Designing a minibinder against the toxin RelE

The target is RelE, an addiction module toxin from the Patescibacteria group.

Target sequence: MTYQIQVQKSAKKQLDKIPSIYRSKIGKAIDSLAFDPFQGKKLEGELRGNYSIRVWPYRIIYQIYKKELIVLIIEVGHRQGIY

Starting binder, 94 residues: NDKAYYRLLREVLRVAKKALSLAEKGKFDEALKVIKDLIRKNKNLEVSVYFFLANVFVFAKSEKYVEKYLKFIRSIGKPKVADKVEKSLKRMKE

Predicted structure:
């Protein structure tokens, strides 16, 4: 009934670099995607076909595979690329 | 704390499973009641959980009870939550 979360290797490496105080918030945001992956902002341009949710100061970019019930986490990074 | 948060999510999954079983048996009012009780007991549920619970009636193929559920969310003073659930349901069907 919930979506299965899969984390791309590069996104996992990005998560490992994030301070632990933010990782808990990001983890809860990722869990919320298992319940509702359609809540995110639909991205345009080069990122078309992707969605994002914000966990200040970071954002999570992901894809939805409706048939497979999979959410694929593509990127977890600083919103403006400053870090 | 994180342990309390994840215990709540596990309870949500248990209630959803019970509600779906009831709905599959045609006991839609009972299914809605267990969902309502969960929501009344937990004032700070995330919007994603409200969407997830709506899927009990989507999977049971009862548009009538999806609408009753959304009306309940509005009646307890959460019309913005109901709007977001409707938006996610629309996106899911696209």
């Amino acid at each position: 009934m919930t979506y299965q979360i899969q984390v791309q290797k590069s996104a996992k490496k990005q998560l490992d670099k994030i301070p632990s105080i933010y990782r808990s918030k990001i983890g809860k945001a990722i869990d919320s995607l298992a319940f509702d992956p359609f809540q995110g902002k639909k991205l345009e341009g080069e990122l078309r076909g992707n969605y994002s949710i914000r966990v200040w100061p970071y954002r999570i970019i992901y894809q939805i595979y409706k048939k497979e019930l999979i959410v694929l986490i593509i990127e977890v990074g600083h919103r403006q690329g400053i870090y | 704390n994180d342990k309390a948060y994840y215990r709540l999510l596990r309870e949500v999954l248990r209630v959803a499973k019970k509600a779906l079983s009831l709905a599959e048996k045609g006991k839609f009012d009972e299914a809605l009641k267990v969902i309502k009780d969960l929501i009344r007991k937990n004032k700070n549920l995330e919007v994603s959980v409200y969407f997830f619970l709506a899927n009990v009636f989507v999977f049971a193929k009862s548009e009538k009870y999806v609408e009753k559920y959304l009306k309940f969310i509005r009646s307890i003073g959460k019309p913005k939550v109901a709007d977001k659930v409707e938006k996610s349901l629309k996106r899911m069907k696209e």

The site on the target takes in a helical stretch with Ser24, Lys28, Asp31, Ser32 and Phe35, the following loop with Asp36, Phe38, Gly40 and Lys42, the N-terminal Met1 and Thr2, and Lys66. All structures and binding effects here are computed, with nothing measured. Every mutation is in the binder, and each mutant is built on and compared with the current lead, the best design so far.

Mutant 1. We begin with Val47Pro + Ser48Pro + Arg91Lys. In helix 3, Val47 has no lasting contact and Ser48 rests on target Ser32. In helix 5, Arg91 lies against target Phe38 and hydrogen-bonds to the backbone of Phe38 and Gly40. Predicted affinity rises, making this the current lead. Pro48 and Lys91 keep those contacts, though a backbone bond to target Lys66 goes. The contacts don't explain the gain; perhaps the prolines stiffen the start of helix 3.

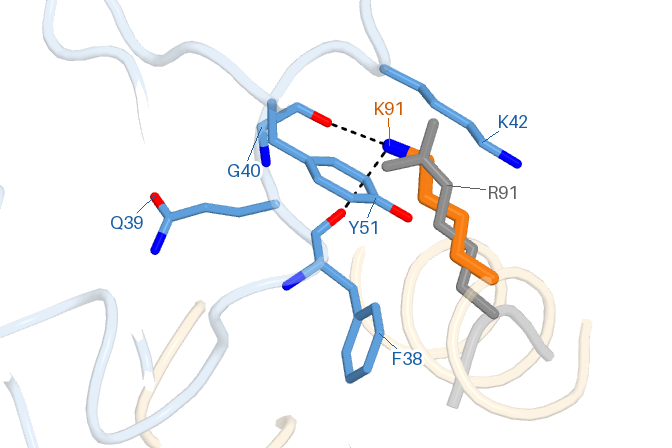
Arg91Lys near target Phe38, Gly40 and Lys42, with the old side chain gray, the new one orange and target residues blue. Each close-up shows one of several predicted models, with close polar atoms joined by dashes; the text goes by what most predictions agree on, which may be fewer bonds.

Mutant 2. Next is Phe51Arg + Met92Trp. Phe51, in helix 3, covers target Asp36 and Phe38, while Met92 also meets Phe38 and makes a backbone bond to Lys66. The calculation disfavors the pair. Trp92 keeps its partners, but Arg51 reaches only Asp36, suggesting that a positive charge there does not replace the aromatic contact with Phe38.

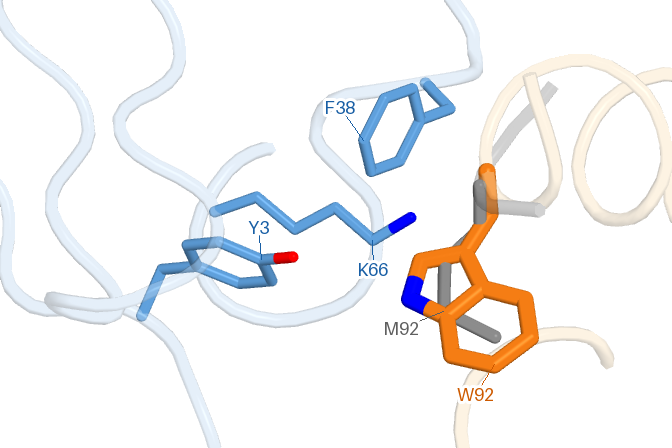
Met92Trp beside target Phe38 and Lys66.

Mutant 3. Tyr6Trp + Glu94Val changes both ends of the binder. Tyr6, in helix 1, hydrogen-bonds to target Asp31, and the terminal Glu94 grazes target Lys42 and Lys66. Predicted binding is much weaker. Trp6, lacking the hydroxyl, finds no stable partner, and Val94 only brushes Lys66. Losing the Asp31 bond and an acid near two lysines could both matter.

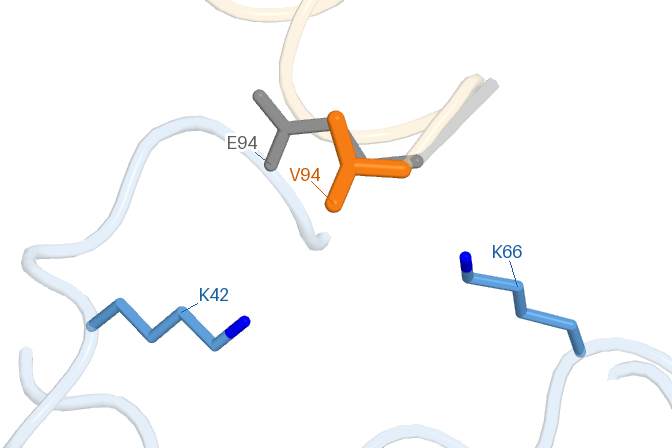
Glu94Val with target Lys42 and Lys66.

Mutant 4. Now take Ala16Ser + Phe51Leu + Phe59Tyr. Ala16 in helix 1 skims target Met1, Phe59 in helix 3 leans on it, and Phe51 spans target Asp36 and Phe38. Predicted affinity falls sharply, and no reliable binding mode emerges. Removing the ring at 51 is a plausible cause, but the three mutations cannot be separated.

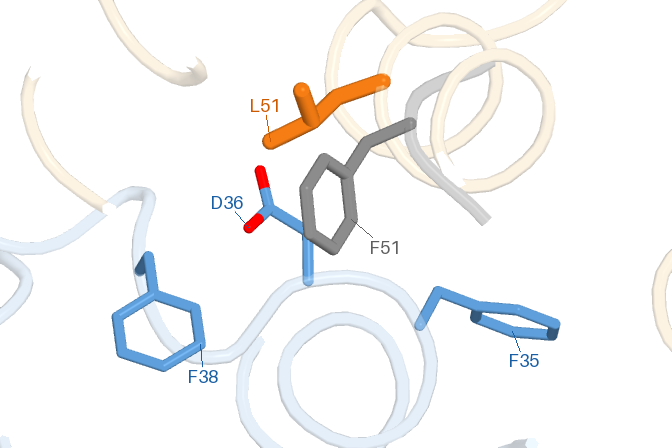
Phe51Leu with target Phe35, Asp36 and Phe38.

Mutant 5. In Ala16Leu + Ser88Val + Lys91Trp, Ala16 is again the residue near target Met1. Ser88, in helix 5, hydrogen-bonds to target Asp36, and Lys91 bonds to the loop backbone. The calculation strongly disfavors this set. The binder docks differently, with Val88 on target Trp56 and Trp91 on target Lys25 and Val55. Trading polar anchors for hydrophobic groups probably releases the loop.

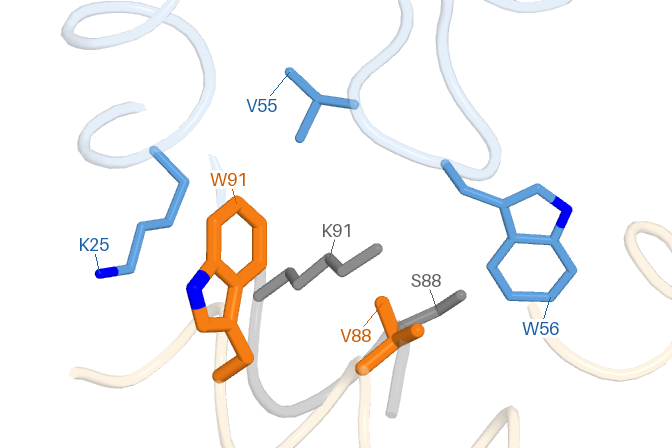
Lys91Trp and Ser88Val with target Lys25, Val55 and Trp56, the current lead superimposed on the mutant's pose.

Mutant 6. Phe51Asp + Met92Leu + Glu94Asp alters two residues touching target Phe38, plus the glutamate near target Lys42 and Lys66. These mutations are expected to reduce affinity greatly, and the binder cannot be placed with confidence. Asp51 would remove a ring and set a negative charge beside target Asp36, a likely repulsion.

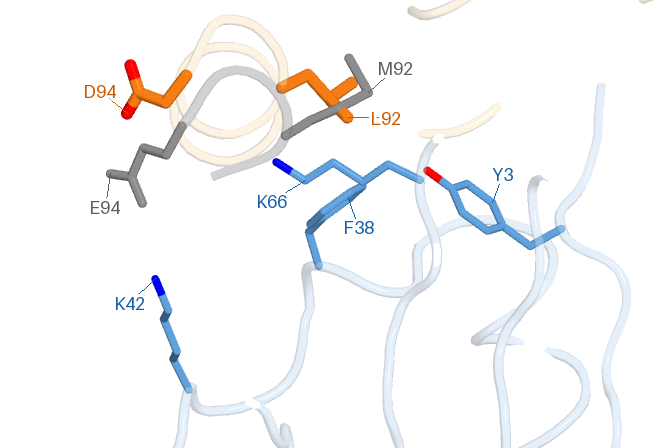
Met92Leu and Glu94Asp, overlaid on the current lead's pose, with target Phe38, Lys42 and Lys66.

Mutant 7. With Leu9Glu + Leu13Ile + Phe51His, we turn to the helix 1 leucines lying against target Phe35, along with the ring on target Asp36 and Phe38. Predicted binding is far weaker, with no dependable pose. Burying glutamate against Phe35 should be costly, and the more polar histidine may add to the loss.

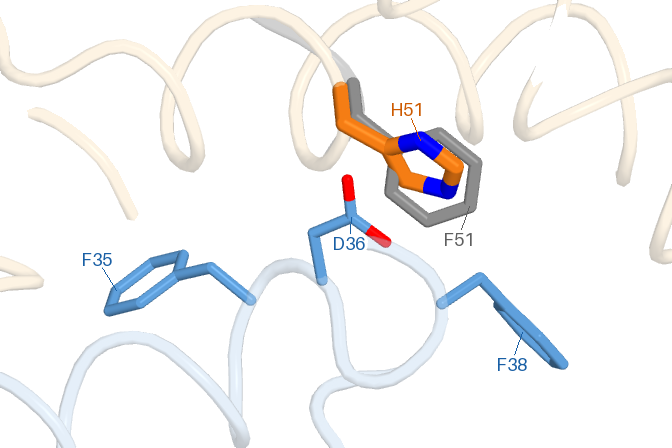
Phe51His, overlaid on the current lead's pose, with target Phe35, Asp36 and Phe38.

Mutant 8. Tyr6Trp + Phe59Leu + Glu94Met replaces the residues at target Asp31, Met1 and the Lys42 and Lys66 pair, respectively. Predicted affinity falls. Met94 makes a backbone bond to Lys66, but Trp6 again has no lasting contact, Leu59 hardly reaches Met1, and binder Asp2 loses its salt bridge to target Lys28. Helix 1 appears less well anchored.

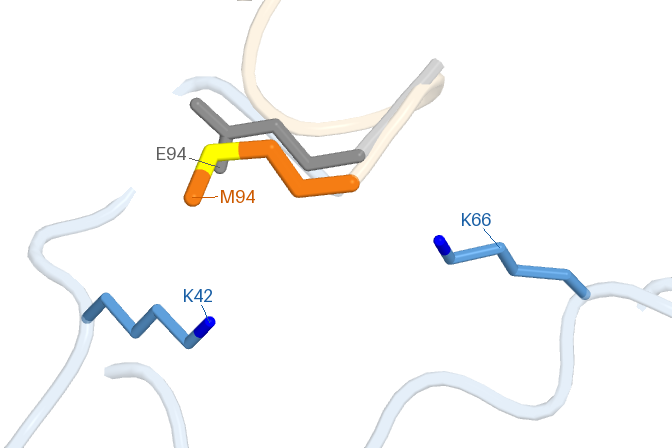
Glu94Met near target Lys42 and Lys66.

Mutant 9. Consider Asp2Thr + Leu13Tyr + Phe59Trp. Asp2, in helix 1, pairs with target Lys28, Leu13 touches target Phe35, and Phe59 touches target Met1. This mutant is disfavored by the calculation. Tyr13 keeps Phe35 and adds target Thr2, but the binder's new Thr2 and Trp59 hold nothing steadily. The lost salt bridge and Met1 contact seem to outweigh the addition.

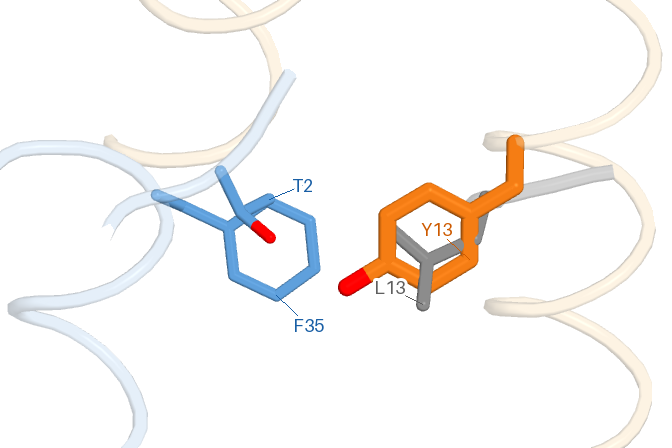
Leu13Tyr with target Thr2 and Phe35.

Mutant 10. Pro48Gln + Phe51Arg + Ser88Asn involves the binder's contacts with target Ser32, Asp36 and Phe38. Predicted affinity drops steeply, and the docking is uncertain. Arg51 still allowed a pose in mutant 2, so the longer side chains at 48 and 88 may be adding strain.

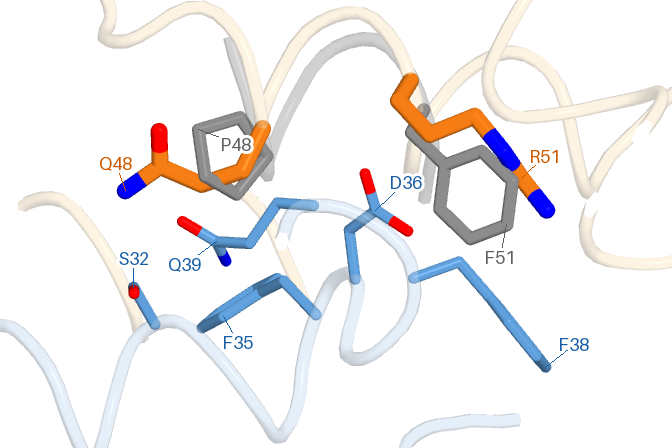
Pro48Gln and Phe51Arg with target Ser32, Phe35, Asp36 and Phe38.

Mutant 11. Then comes Leu20Tyr + Pro48Lys + Ser88Thr. Leu20, in helix 1, contacts target Met1, Pro48 sits on Ser32, and Ser88 bonds to Asp36. The calculation heavily disfavors the combination and settles on no convincing complex. All three side chains grow, so crowding is a reasonable guess, even though threonine keeps a hydroxyl.

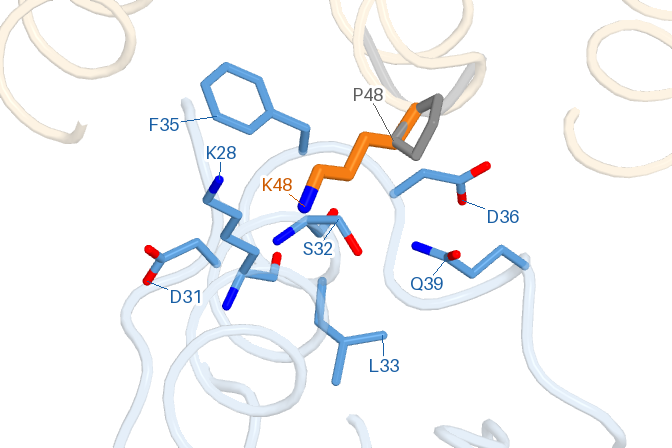
Pro48Lys, overlaid on the current lead's pose, with target Asp31, Ser32, Phe35 and Asp36.

Mutant 12. Leu20Asn + Pro48Leu + Met92His changes the residues on target Met1, Ser32 and Phe38. A large loss of affinity is expected, and again there is no trustworthy pose. Polar groups at 20 and 92 would face nonpolar partners. Meanwhile, polar, charged and hydrophobic replacements for Pro48 have all accompanied large losses, hinting at limited space.

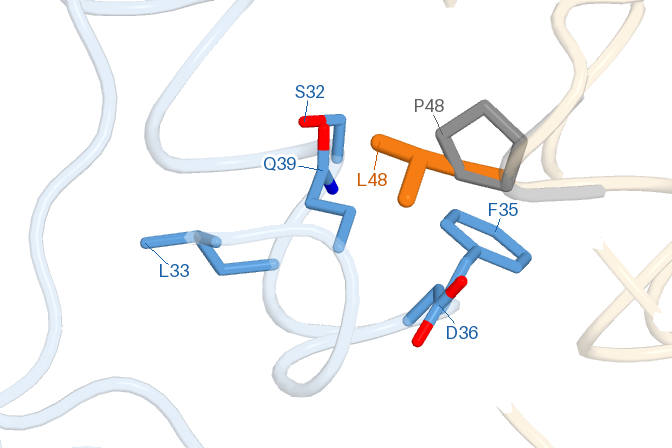
Pro48Leu, overlaid on the current lead's pose, with target Ser32, Phe35 and Asp36.

Mutant 13. In Ala16Gly + Asn55Gln, Ala16 only skims target Met1, and Asn55, in helix 3, has no regular partner. Predicted binding is stronger, and both mutations carry forward in the current lead. Gly16 and Gln55 each touch Met1 lightly. The contacts change little, though glutamine's extra reach and the room left by glycine may suit the target's N-terminus.

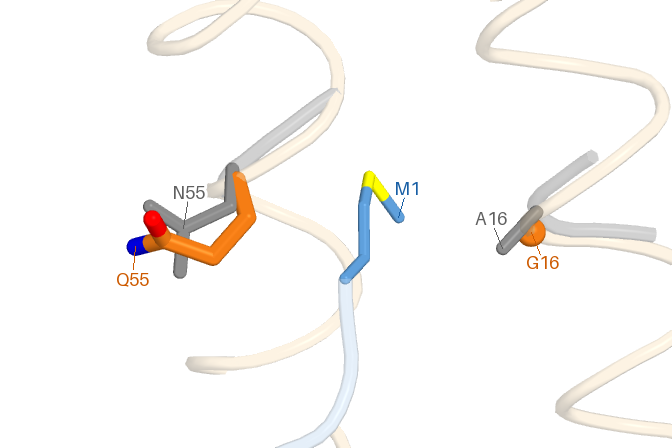
Asn55Gln and Ala16Gly around target Met1.

Mutant 14. Val12Ala + Phe59Tyr + Lys91Arg takes a helix 1 valine grazing target Phe35, the ring on target Met1, and the lysine on the Phe38 loop. The set is expected to enhance affinity and becomes the current lead. Ala12 and Tyr59 keep the old contacts, while Arg91 adds target Lys42 and regains the Lys66 backbone bond. Binder Tyr5 and Gln55 now hydrogen-bond to the backbone of target Lys28 and Met1, respectively, and Tyr6 settles against Asp31. The gain may be spread across the interface. Tyr59, also in mutant 4, is evidently tolerated here.

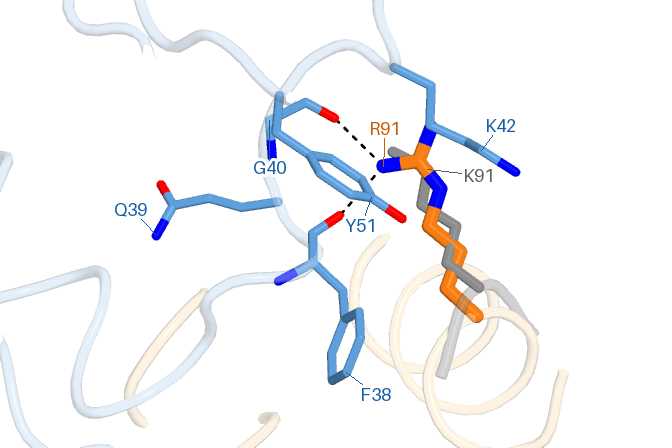
Lys91Arg with target Phe38, Gly40 and Lys42.

Mutant 15. Next we have Tyr6His + Pro48Leu + Phe52Leu. Tyr6 bonds to target Asp31, Pro48 meets Ser32, and Phe52, in helix 3, bridges target Met1, Thr2 and Phe35. Predicted affinity falls a long way, leaving no credible pose. Histidine may be too short for Asp31, and leucine may crowd position 48.

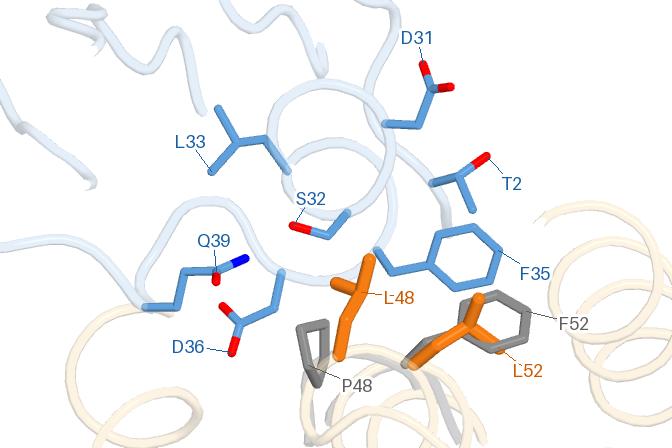
Pro48Leu and Phe52Leu, overlaid on the current lead's pose, with target Thr2, Ser32 and Phe35.

Mutant 16. Phe52Leu + Gln55Leu + Tyr59Trp changes three residues around target Met1, with Gln55 bonding to its backbone. Predicted binding is weaker. Leu52 and Trp59 retain their partners, but Leu55 cannot make the hydrogen bond and loses contact. Binder Leu20 also leaves Met1, and Arg91 leaves target Lys42. A looser hold on the N-terminus is the likely cost.

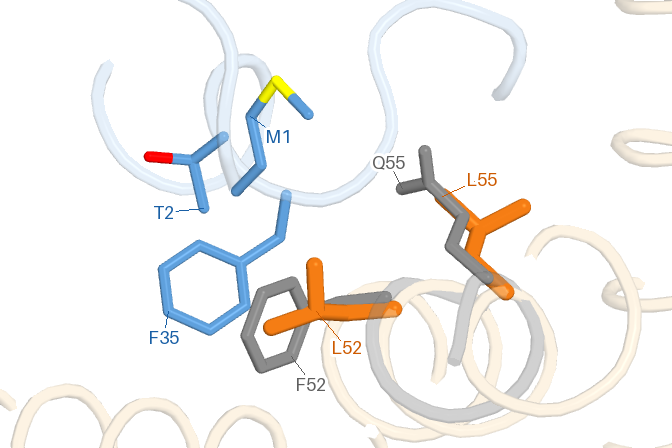
Phe52Leu and Gln55Leu with target Met1, Thr2 and Phe35.

Mutant 17. Ala12Trp + Pro48Gln + Gln55Met replaces a light touch on target Phe35, the contact with Ser32, and the bond to Met1. The calculation is strongly against it. Trp12 presses on Phe35 and Gln48 spreads to Phe35 and Asp36, while Met55 merely brushes Met1. Binder Asp2 and Tyr5 lose their polar bonds around target Ser24 and Lys28. The added bulk may lever helix 1 away.

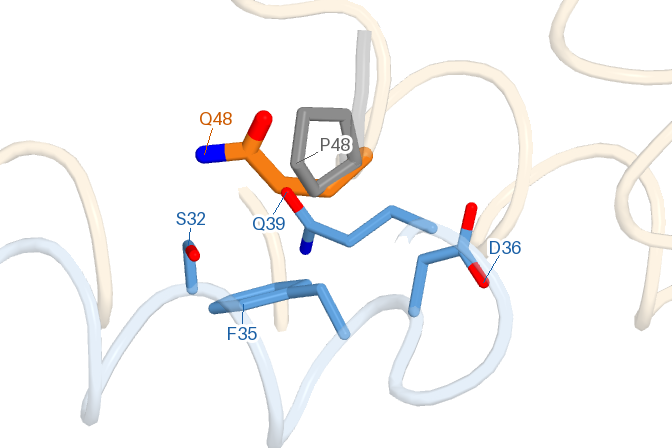
Pro48Gln with target Ser32, Phe35 and Asp36.

Mutant 18. In Asp2Glu + Phe51Leu + Lys68Glu, Asp2 bonds to target Ser24 and Lys28, Phe51 covers Asp36 and Phe38, and Lys68, in helix 4, has no stable contact. Predicted affinity is much lower. Glu2 touches Lys28, as Tyr6 now does, but loses both polar bonds. Leu51 misses Phe38, and Glu68 remains unengaged. Keeping the charge at 2 seems insufficient without the right length.

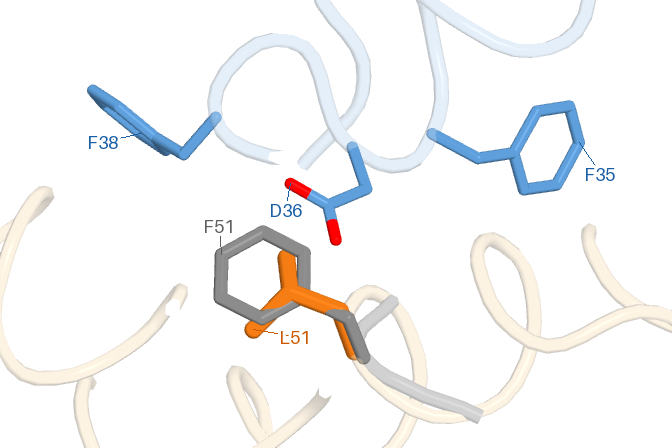
Phe51Leu beside target Phe35, Asp36 and Phe38.

Mutant 19. Leu9Tyr + Leu13Tyr + Phe51Ala changes the leucines on target Phe35 and the ring on Asp36 and Phe38. It is expected to reduce affinity. The tyrosines keep Phe35 and add target Ser32 and Thr2, but Ala51 misses Phe38. Binder Ser88 now touches Phe38, Arg91 trades target Lys42 and Lys66 for the Gln39 backbone, and Gln55 loses its Met1 bond. The new contacts apparently fail to compensate.

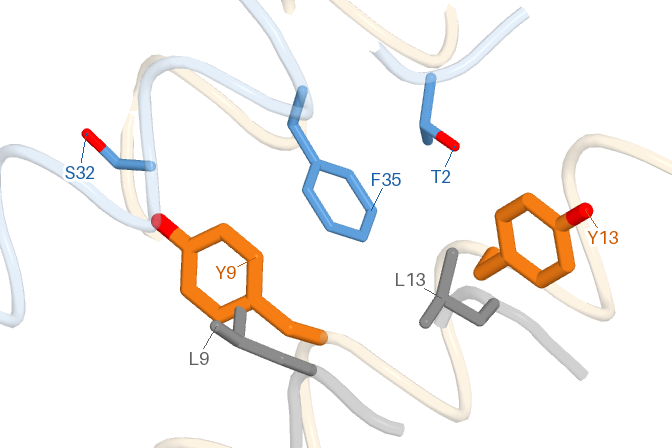
Leu13Tyr and Leu9Tyr with target Thr2, Ser32 and Phe35.

The best design overall is mutant 14: NDKAYYRLLREALRVGKKALSLAEKGKFDEALKVIKDLIRKNKNLEPPVYFFLAQVFVYAKSEKYVEKYLKFIRSIGKPKVADKVEKSLKRMKE

It carries Val12Ala + Ala16Gly + Val47Pro + Ser48Pro + Asn55Gln + Phe59Tyr, with Arg91 restored. Its predicted binding is far stronger than the starting binder's, and its interface is modelled with confidence.

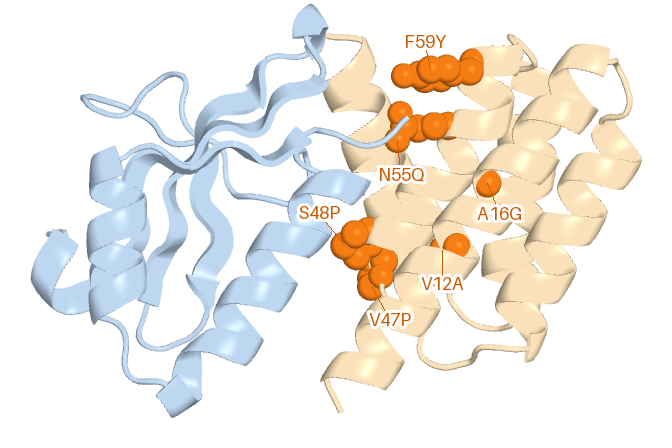
The final complex, with the target pale blue, the binder pale orange and side chains that differ from the start as orange spheres.

So what does this target want? Mutations always came in groups, so each preference is an inference. The predictions favor a hydrophobic center: binder Leu9, Leu13, Val49 and Phe52 around target Phe35, and Phe51 and Met92 on target Phe38. Every mutant replacing Phe51 fares worse. Target Met1 is best served by Leu20, Phe52, Val56 and Tyr59, with Gln55 bonding to its backbone.

Around that center, the predictions favor well-fitted polar groups: binder Asp2 for target Ser24 and Lys28, Tyr5 for the Lys28 backbone, Tyr6 for Asp31, Ser88 for Asp36, Arg91 or lysine for the loop backbone, and Glu94 for Lys42. They favor small residues at binder positions 12, 16 and 48. They argue against long side chains at 48, charges facing the target's phenylalanines, and bulk that adds contact at the expense of these hydrogen bonds and salt bridges.